The target was a thioredoxin domain-containing protein, and the binder was a nanobody. The starting site lay mainly along the target's proline-rich N-terminal loop, with CDR2 supplying most of the contacts. All structures were predictions, and effects on binding were judged from those computed complexes rather than measured.

Target sequence: MPLIKNFPLPASASELPPPEPTSTDPFFLVFVTSPDPTTGQSWCPDVRAAWPVLEKTFVDAEAPRLGVVEVGQKDEWKNPTNIYRTTWKVPCIPLLIRYELVDGAMVETGRLAEGEILDEGKLGALVGRV

Starting nanobody: QVQLQESGGGLVQPGGSLRLSCAASGDISGFDMMGWYRQAPGHQRELVAVKVLDFYTLYTESVKGRFTISRDNARKMVYLQMNSLKPEDTAVYYCNAIGSDGEHPGDDDYDYWGQGTQVTVSS

Numbering runs sequentially along each chain and follows no antibody scheme. All substitutions were in the nanobody, and each mutant was made from and compared with the parent sequence, the best design up to that point.

## Mutant 1

Asp54Trp was paired with Ser100Lys. Asp54 in CDR2 had formed a salt bridge with target Arg65, while Ser100 in CDR3 had no steady contact. The pair was expected to reduce affinity sharply. No reliable complex was predicted, leaving the blame unassigned between the bulky ring and the new positive charge.

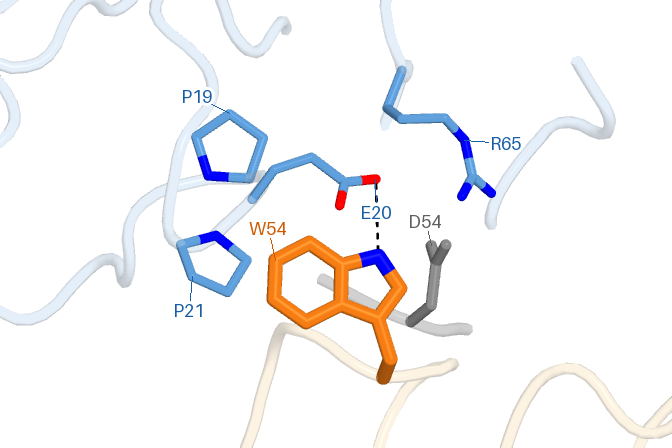
Asp54Trp near target Glu20 and Arg65, with the old side chain gray, the new one orange and target residues blue. These views use one predicted model apiece and draw its polar contacts as dashes; the text goes by what most predictions agree on, which may be fewer bonds.

## Mutant 2

Tyr56Leu and Asp107Pro came next. Tyr56 in CDR2 had rested against target Phe7, Pro8 and Pro17 and hydrogen-bonded to the Pro8 backbone; in CDR3, the Asp107 backbone had bonded to target Lys5. A large reduction in affinity was expected, and the binding mode became uncertain. Losing the tyrosine ring and hydroxyl, or constraining CDR3 with proline, could have been responsible.

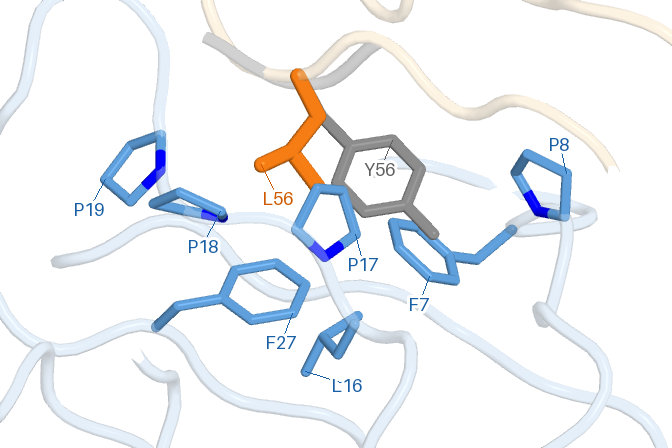
Tyr56Leu beside target Phe7, Pro8 and Pro17.

## Mutant 3

Phe55Trp enlarged a CDR2 ring that had touched target Ile4, Phe27 and Arg65, with a backbone hydrogen bond to Glu20. This substitution was expected to enhance affinity and entered the parent sequence. Tryptophan retained the Phe27, Arg65 and Glu20 interactions and met target Phe7 in place of Ile4. The broader indole probably fitted better between the target's phenylalanines. Binder Asp54 lost its salt bridge, suggesting that this ion pair was dispensable.

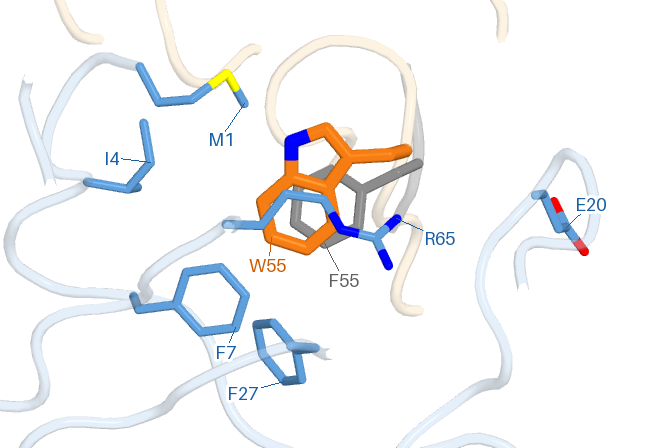
Phe55Trp among target Ile4, Phe7, Phe27 and Arg65.

## Mutant 4

Trp55Thr, Tyr56Thr and Leu58Ile altered CDR2 together. The two aromatics had covered target Phe7, Pro8, Pro17, Phe27 and Arg65, and Leu58 had lain against target Pro8, Leu9, Pro10 and Pro17. Affinity was expected to fall steeply. The nanobody could not be placed with confidence, plausibly because so much nonpolar surface had been removed.

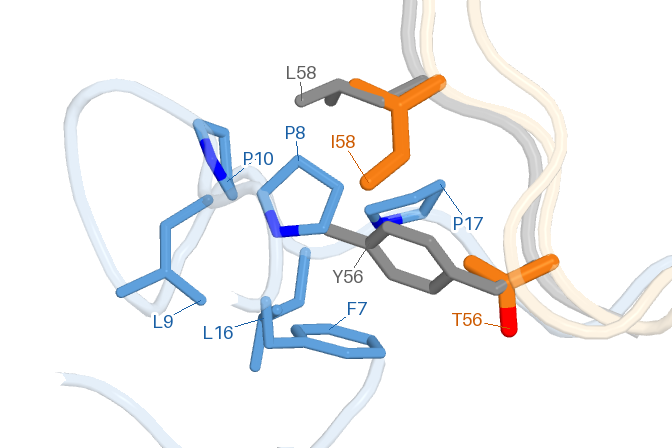
Tyr56Thr and Leu58Ile, overlaid on the earlier pose, near target Pro8, Pro10 and Pro17.

## Mutant 5

Leu53Thr accompanied Trp55Ser. Leu53 in CDR2 had contacted target Pro2 and Ile4, and Trp55 had met target Phe7, Phe27 and Arg65. The mutant was expected to have greatly reduced affinity and gave no dependable pose. Small polar side chains probably could not cover this largely hydrophobic patch.

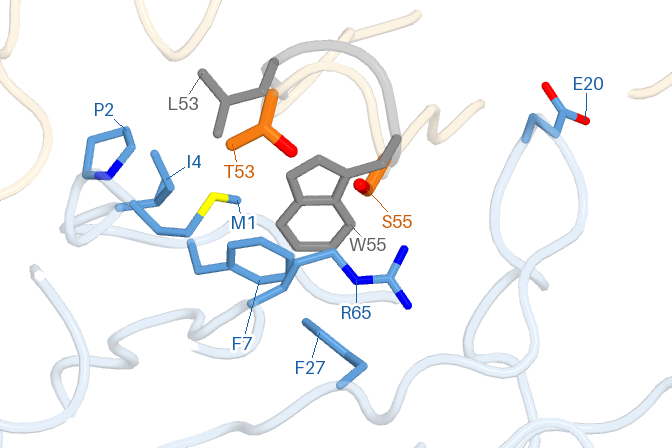
Trp55Ser and Leu53Thr, overlaid on the earlier pose, with target Pro2, Ile4, Phe7 and Phe27.

## Mutant 6

Val52Asp and Tyr56Phe changed a CDR2 valine touching target Ile4, Phe7 and Pro8, and the tyrosine bonded to the target Pro8 backbone. Together they were expected to reduce affinity severely. No convincing complex emerged. Burying a carboxylate among nonpolar residues was a likely cost, although the missing hydroxyl may also have mattered.

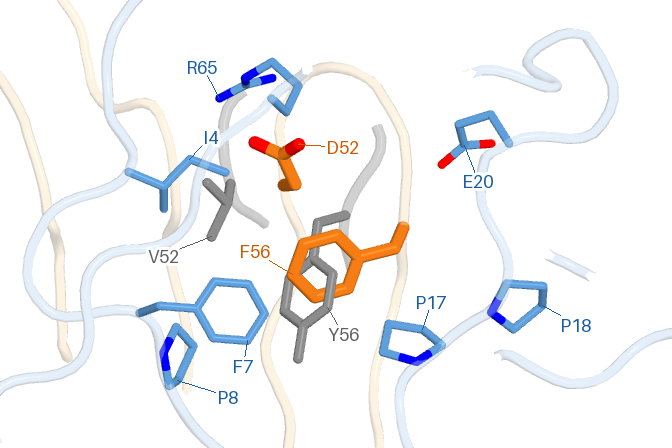
Tyr56Phe and Val52Asp near target Ile4, Phe7 and Pro8.

## Mutant 7

Leu58Ile was tested alone, at the residue lying against target Pro8, Leu9, Pro10 and Pro17. Expected affinity dropped sharply, and the prediction no longer settled on a trustworthy pose. The two side chains share size and hydrophobicity, so shape was the likely cause: branching nearer the backbone may have fitted the prolines poorly. This substitution could also have contributed to the loss in mutant 4.

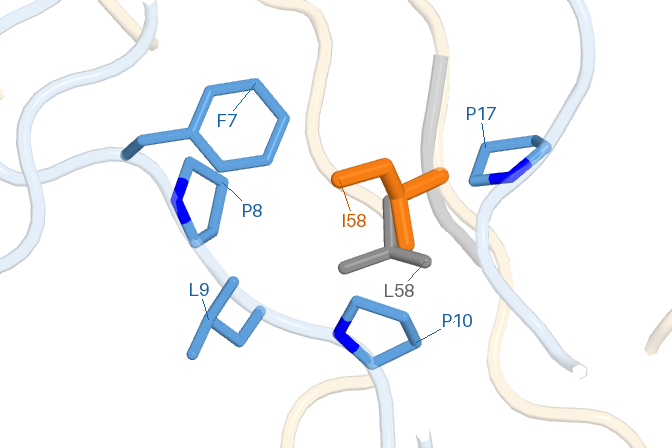
Leu58Ile beside target Pro8, Leu9, Pro10 and Pro17.

## Mutant 8

Met33Gln in CDR1 was combined with Pro105Phe in CDR3. Met33 had touched target Ile4 and Pro8, whereas Pro105 had no persistent partner. Enhanced affinity was expected, and both substitutions were carried forward.

Gln33 stayed against target Ile4 and hydrogen-bonded to the backbone of Lys5 and Asn6. Phe105 reached a further patch formed by target Val32, Pro35, Gln41, Ser42, Val47 and Trp51. Nearby, binder Gly102 bonded to target Lys5, and binder Glu103 engaged the target's Leu3 backbone and Val59, while binder Asp32 left target Pro2. Both ring burial and the new hydrogen bonds plausibly helped, but their shares could not be separated.

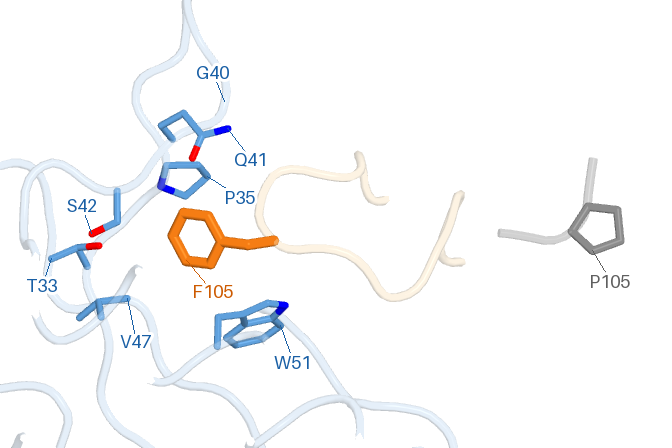
Pro105Phe, with the old binder overlaid on the new pose, near target Pro35, Val47 and Trp51.

## Mutant 9

Ser100Asn lengthened a CDR3 residue that had only grazed target Lys5. Affinity was expected to stay about the same, so the parent sequence was retained. Asn100 hydrogen-bonded to target Lys5 and the Leu3 backbone, and binder Glu103 added contacts with target Leu3, Trp51 and Glu55. The new polar bonds may only have repaid the cost of displacing water.

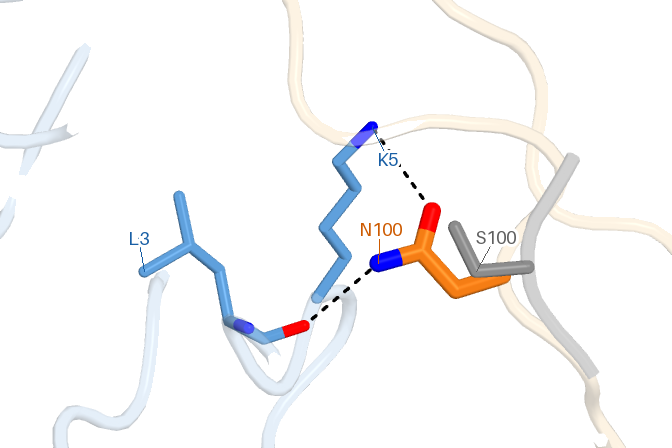
Ser100Asn beside target Leu3 and Lys5.

## Mutant 10

Asp32Tyr, Trp55Tyr and Phe105Leu spanned all three CDRs. Asp32 had touched target Ile4, Trp55 the target's Phe7 and Phe27 patch, and Phe105 the patch around target Trp51. The combination was expected to reduce affinity greatly, and its placement was unresolved. Shrinking two aromatic anchors at once was a plausible cause, with the role of Tyr32 unknown.

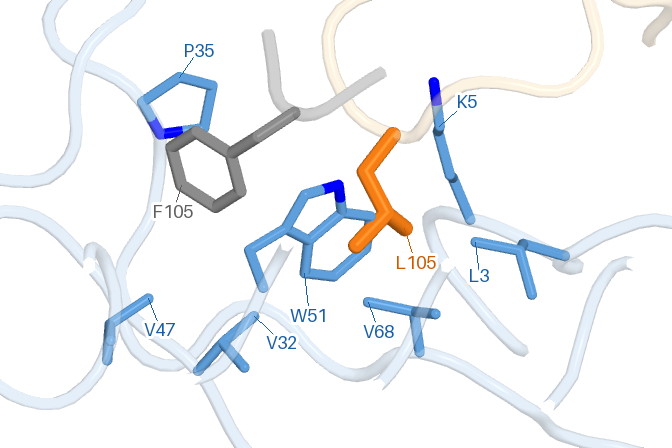
Phe105Leu, overlaid on the earlier pose, near target Val32, Pro35, Val47 and Trp51.

## Mutant 11

Val52Thr, Leu58Val and Phe105Tyr were introduced together. Val52 and Leu58 had both met target Pro8 and its neighbours, and Phe105 had lain against target Val47 and Trp51. Much lower affinity was expected. Without a credible complex, the reasons remained tentative: two hydroxyls entered largely nonpolar surroundings, and Val58 repeated the early branching of Ile58.

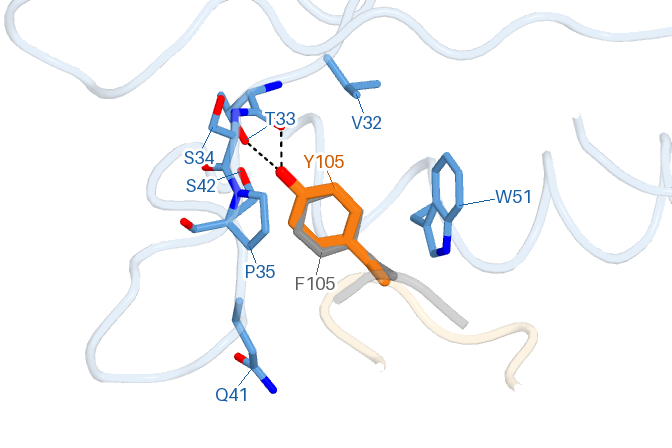
Phe105Tyr among target Val32, Pro35, Ser42 and Trp51.

## Mutant 12

Ser100Asn, His104Thr and Phe105Ile all fell in CDR3. Ser100 had brushed target Lys5, His104 had touched and hydrogen-bonded to target Glu55, and Phe105 had spanned the target's Trp51 patch. These changes were expected to reduce affinity. Asn100 and the Thr104 backbone met target Lys5, but Ile105 reached only Trp51, and binder Gly102 and Glu103 lost hydrogen bonds. Poorer filling of the patch seemed likely to matter, though the change at 104 could have contributed.

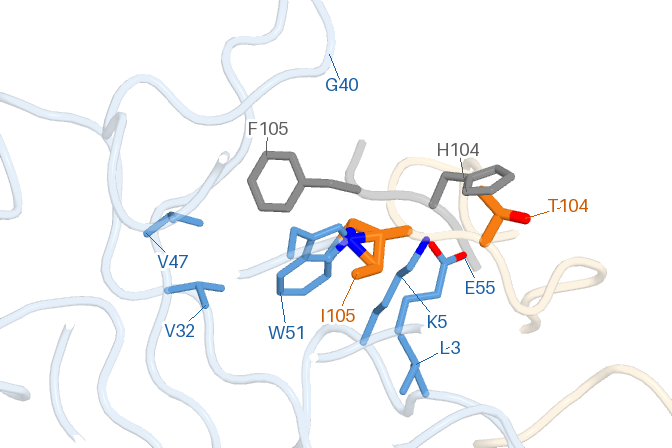
Phe105Ile and His104Thr near target Lys5, Trp51 and Glu55.

## Mutant 13

Ser100Asn, Asp107Ala and Asp109Val also lay within CDR3. Ser100 and Asp107 had made only marginal contact with target Lys5, and Asp109 had hydrogen-bonded to target Asn6. The trio was expected to enhance affinity, and this mutant became the parent sequence.

Val109 settled against target Lys5 and Asn6, Asn100 leaned on Lys5, and Ala107 remained peripheral. Binder Glu103 gained contacts with target Leu3, Trp51 and Glu55, while binder His104 lost its bond to Glu55. Ser100Asn alone had produced the same Glu103 contacts without benefit. Replacing the aspartates therefore probably mattered, perhaps by making the loop easier to desolvate.

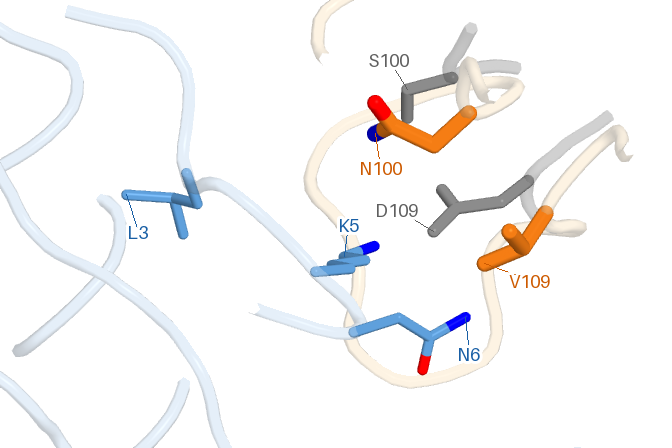
Asp109Val and Ser100Asn beside target Leu3, Lys5 and Asn6.

## Mutant 14

Leu53Arg, Tyr56Gln and Leu58Thr made CDR2 more polar. The original residues had covered target Pro2, Ile4, Phe7 through Pro10, and Pro17. A steep reduction in affinity was expected, and no well-defined binding mode remained. Charged and polar groups were probably poor partners for this nonpolar stretch.

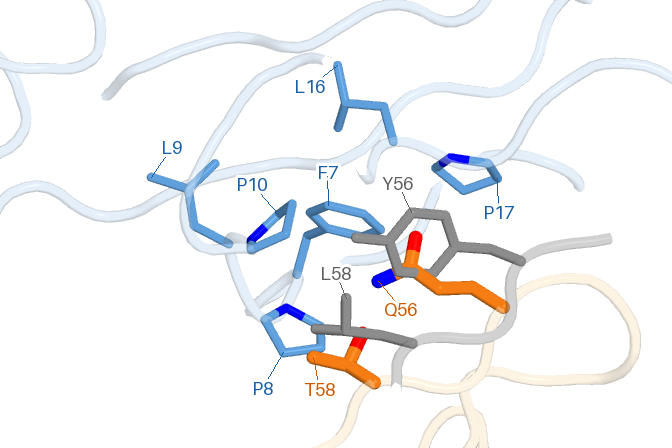
Tyr56Gln and Leu58Thr near target Phe7, Pro8, Pro10 and Pro17.

## Mutant 15

Trp55Tyr alone replaced the indole lying against target Phe7, Phe27 and Arg65. It was expected to reduce affinity. Tyr55 kept Phe27 and Arg65, touched target Pro19 and made a backbone hydrogen bond with Glu20, but missed Phe7. Binder Asp32, Val52 and Leu58 also lost target Ile4, Phe7 and Pro17, respectively. Taken with mutant 3, this suggested that tryptophan's advantage lay in reaching Phe7.

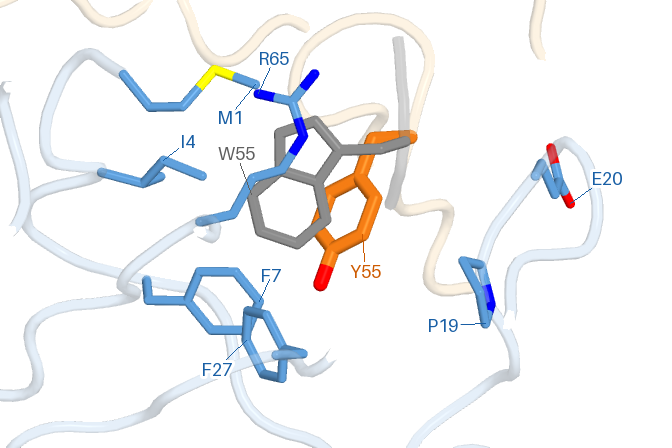
Trp55Tyr among target Phe7, Pro19, Phe27 and Arg65.

## Mutant 16

Trp55Asn and Leu58Tyr were joined by Glu103Asn. Trp55 and Leu58 had covered the target's Phe7 and Pro8 region; Glu103 had touched target Leu3, Glu55 and Val59 and hydrogen-bonded with Leu3 and Trp51. Affinity was expected to be far lower. The pose was too uncertain to interpret, although losing the indole and crowding position 58 were both plausible causes.

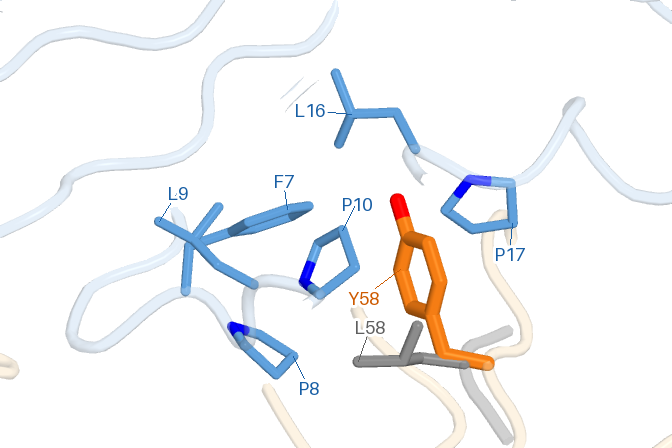
Leu58Tyr, overlaid on the earlier pose, beside target Pro8, Leu9, Pro10 and Pro17.

## Mutant 17

Glu103Met and Phe105Val changed the CDR3 glutamate bonded to target Leu3 and Trp51, and the ring occupying the neighbouring patch, which by then included target Ser34. The pair was expected to reduce affinity strongly. Met103 touched only target Pro2 and Val59, without the hydrogen bonds, and Val105 touched only Trp51. Both losses probably loosened the hold of CDR3.

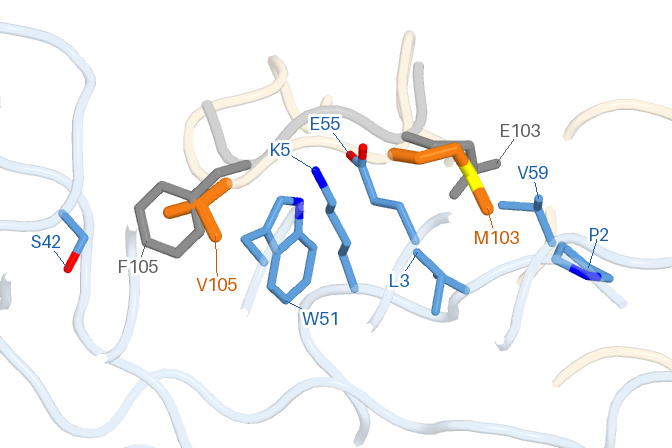
Phe105Val and Glu103Met near target Pro2, Leu3, Trp51 and Val59.

## The resulting design

Mutant 13 was the best overall, carrying Met33Gln, Phe55Trp, Ser100Asn, Pro105Phe, Asp107Ala and Asp109Val. Its interface was predicted with confidence, and these substitutions together were expected to enhance affinity greatly over the start.

Final nanobody: QVQLQESGGGLVQPGGSLRLSCAASGDISGFDQMGWYRQAPGHQRELVAVKVLDWYTLYTESVKGRFTISRDNARKMVYLQMNSLKPEDTAVYYCNAIGNDGEHFGADVYDYWGQGTQVTVSS

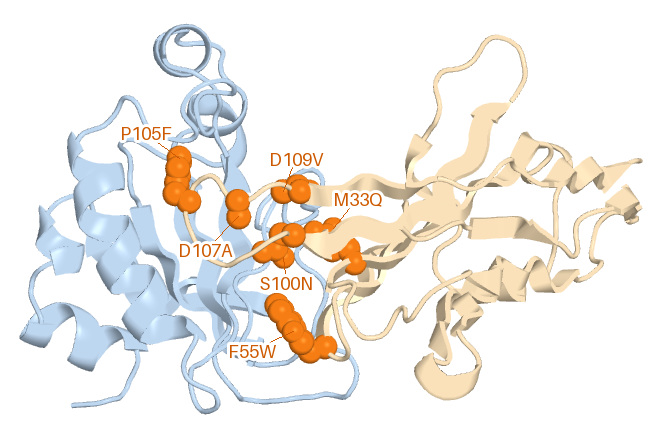
The final complex, with the target pale blue, the binder pale orange and side chains differing from the start as orange spheres.

## What the predictions favored

The predictions favored closely fitted hydrophobic side chains on two target patches. Along the N-terminal loop, CDR2 did best with tryptophan at 55, against target Phe7 and Phe27, and leucine at 58, against the prolines; single substitutions supported both choices. Binder Val52, Leu53 and Tyr56 completed that surface. At the patch around target Val47 and Trp51, phenylalanine was favored at binder position 105, although, like those three residues, it was only tested in combinations.

Between the patches, the favored design used Gln33 and Glu103 to hydrogen-bond to the target backbone, and had uncharged residues at 107 and 109 near target Lys5. The changes to avoid, judging by the predictions, were small or polar replacements on the hydrophobic face of CDR2, beta-branching at 58 and smaller aliphatic residues at 105. Extra hydrogen bonds alone did not ensure higher predicted affinity.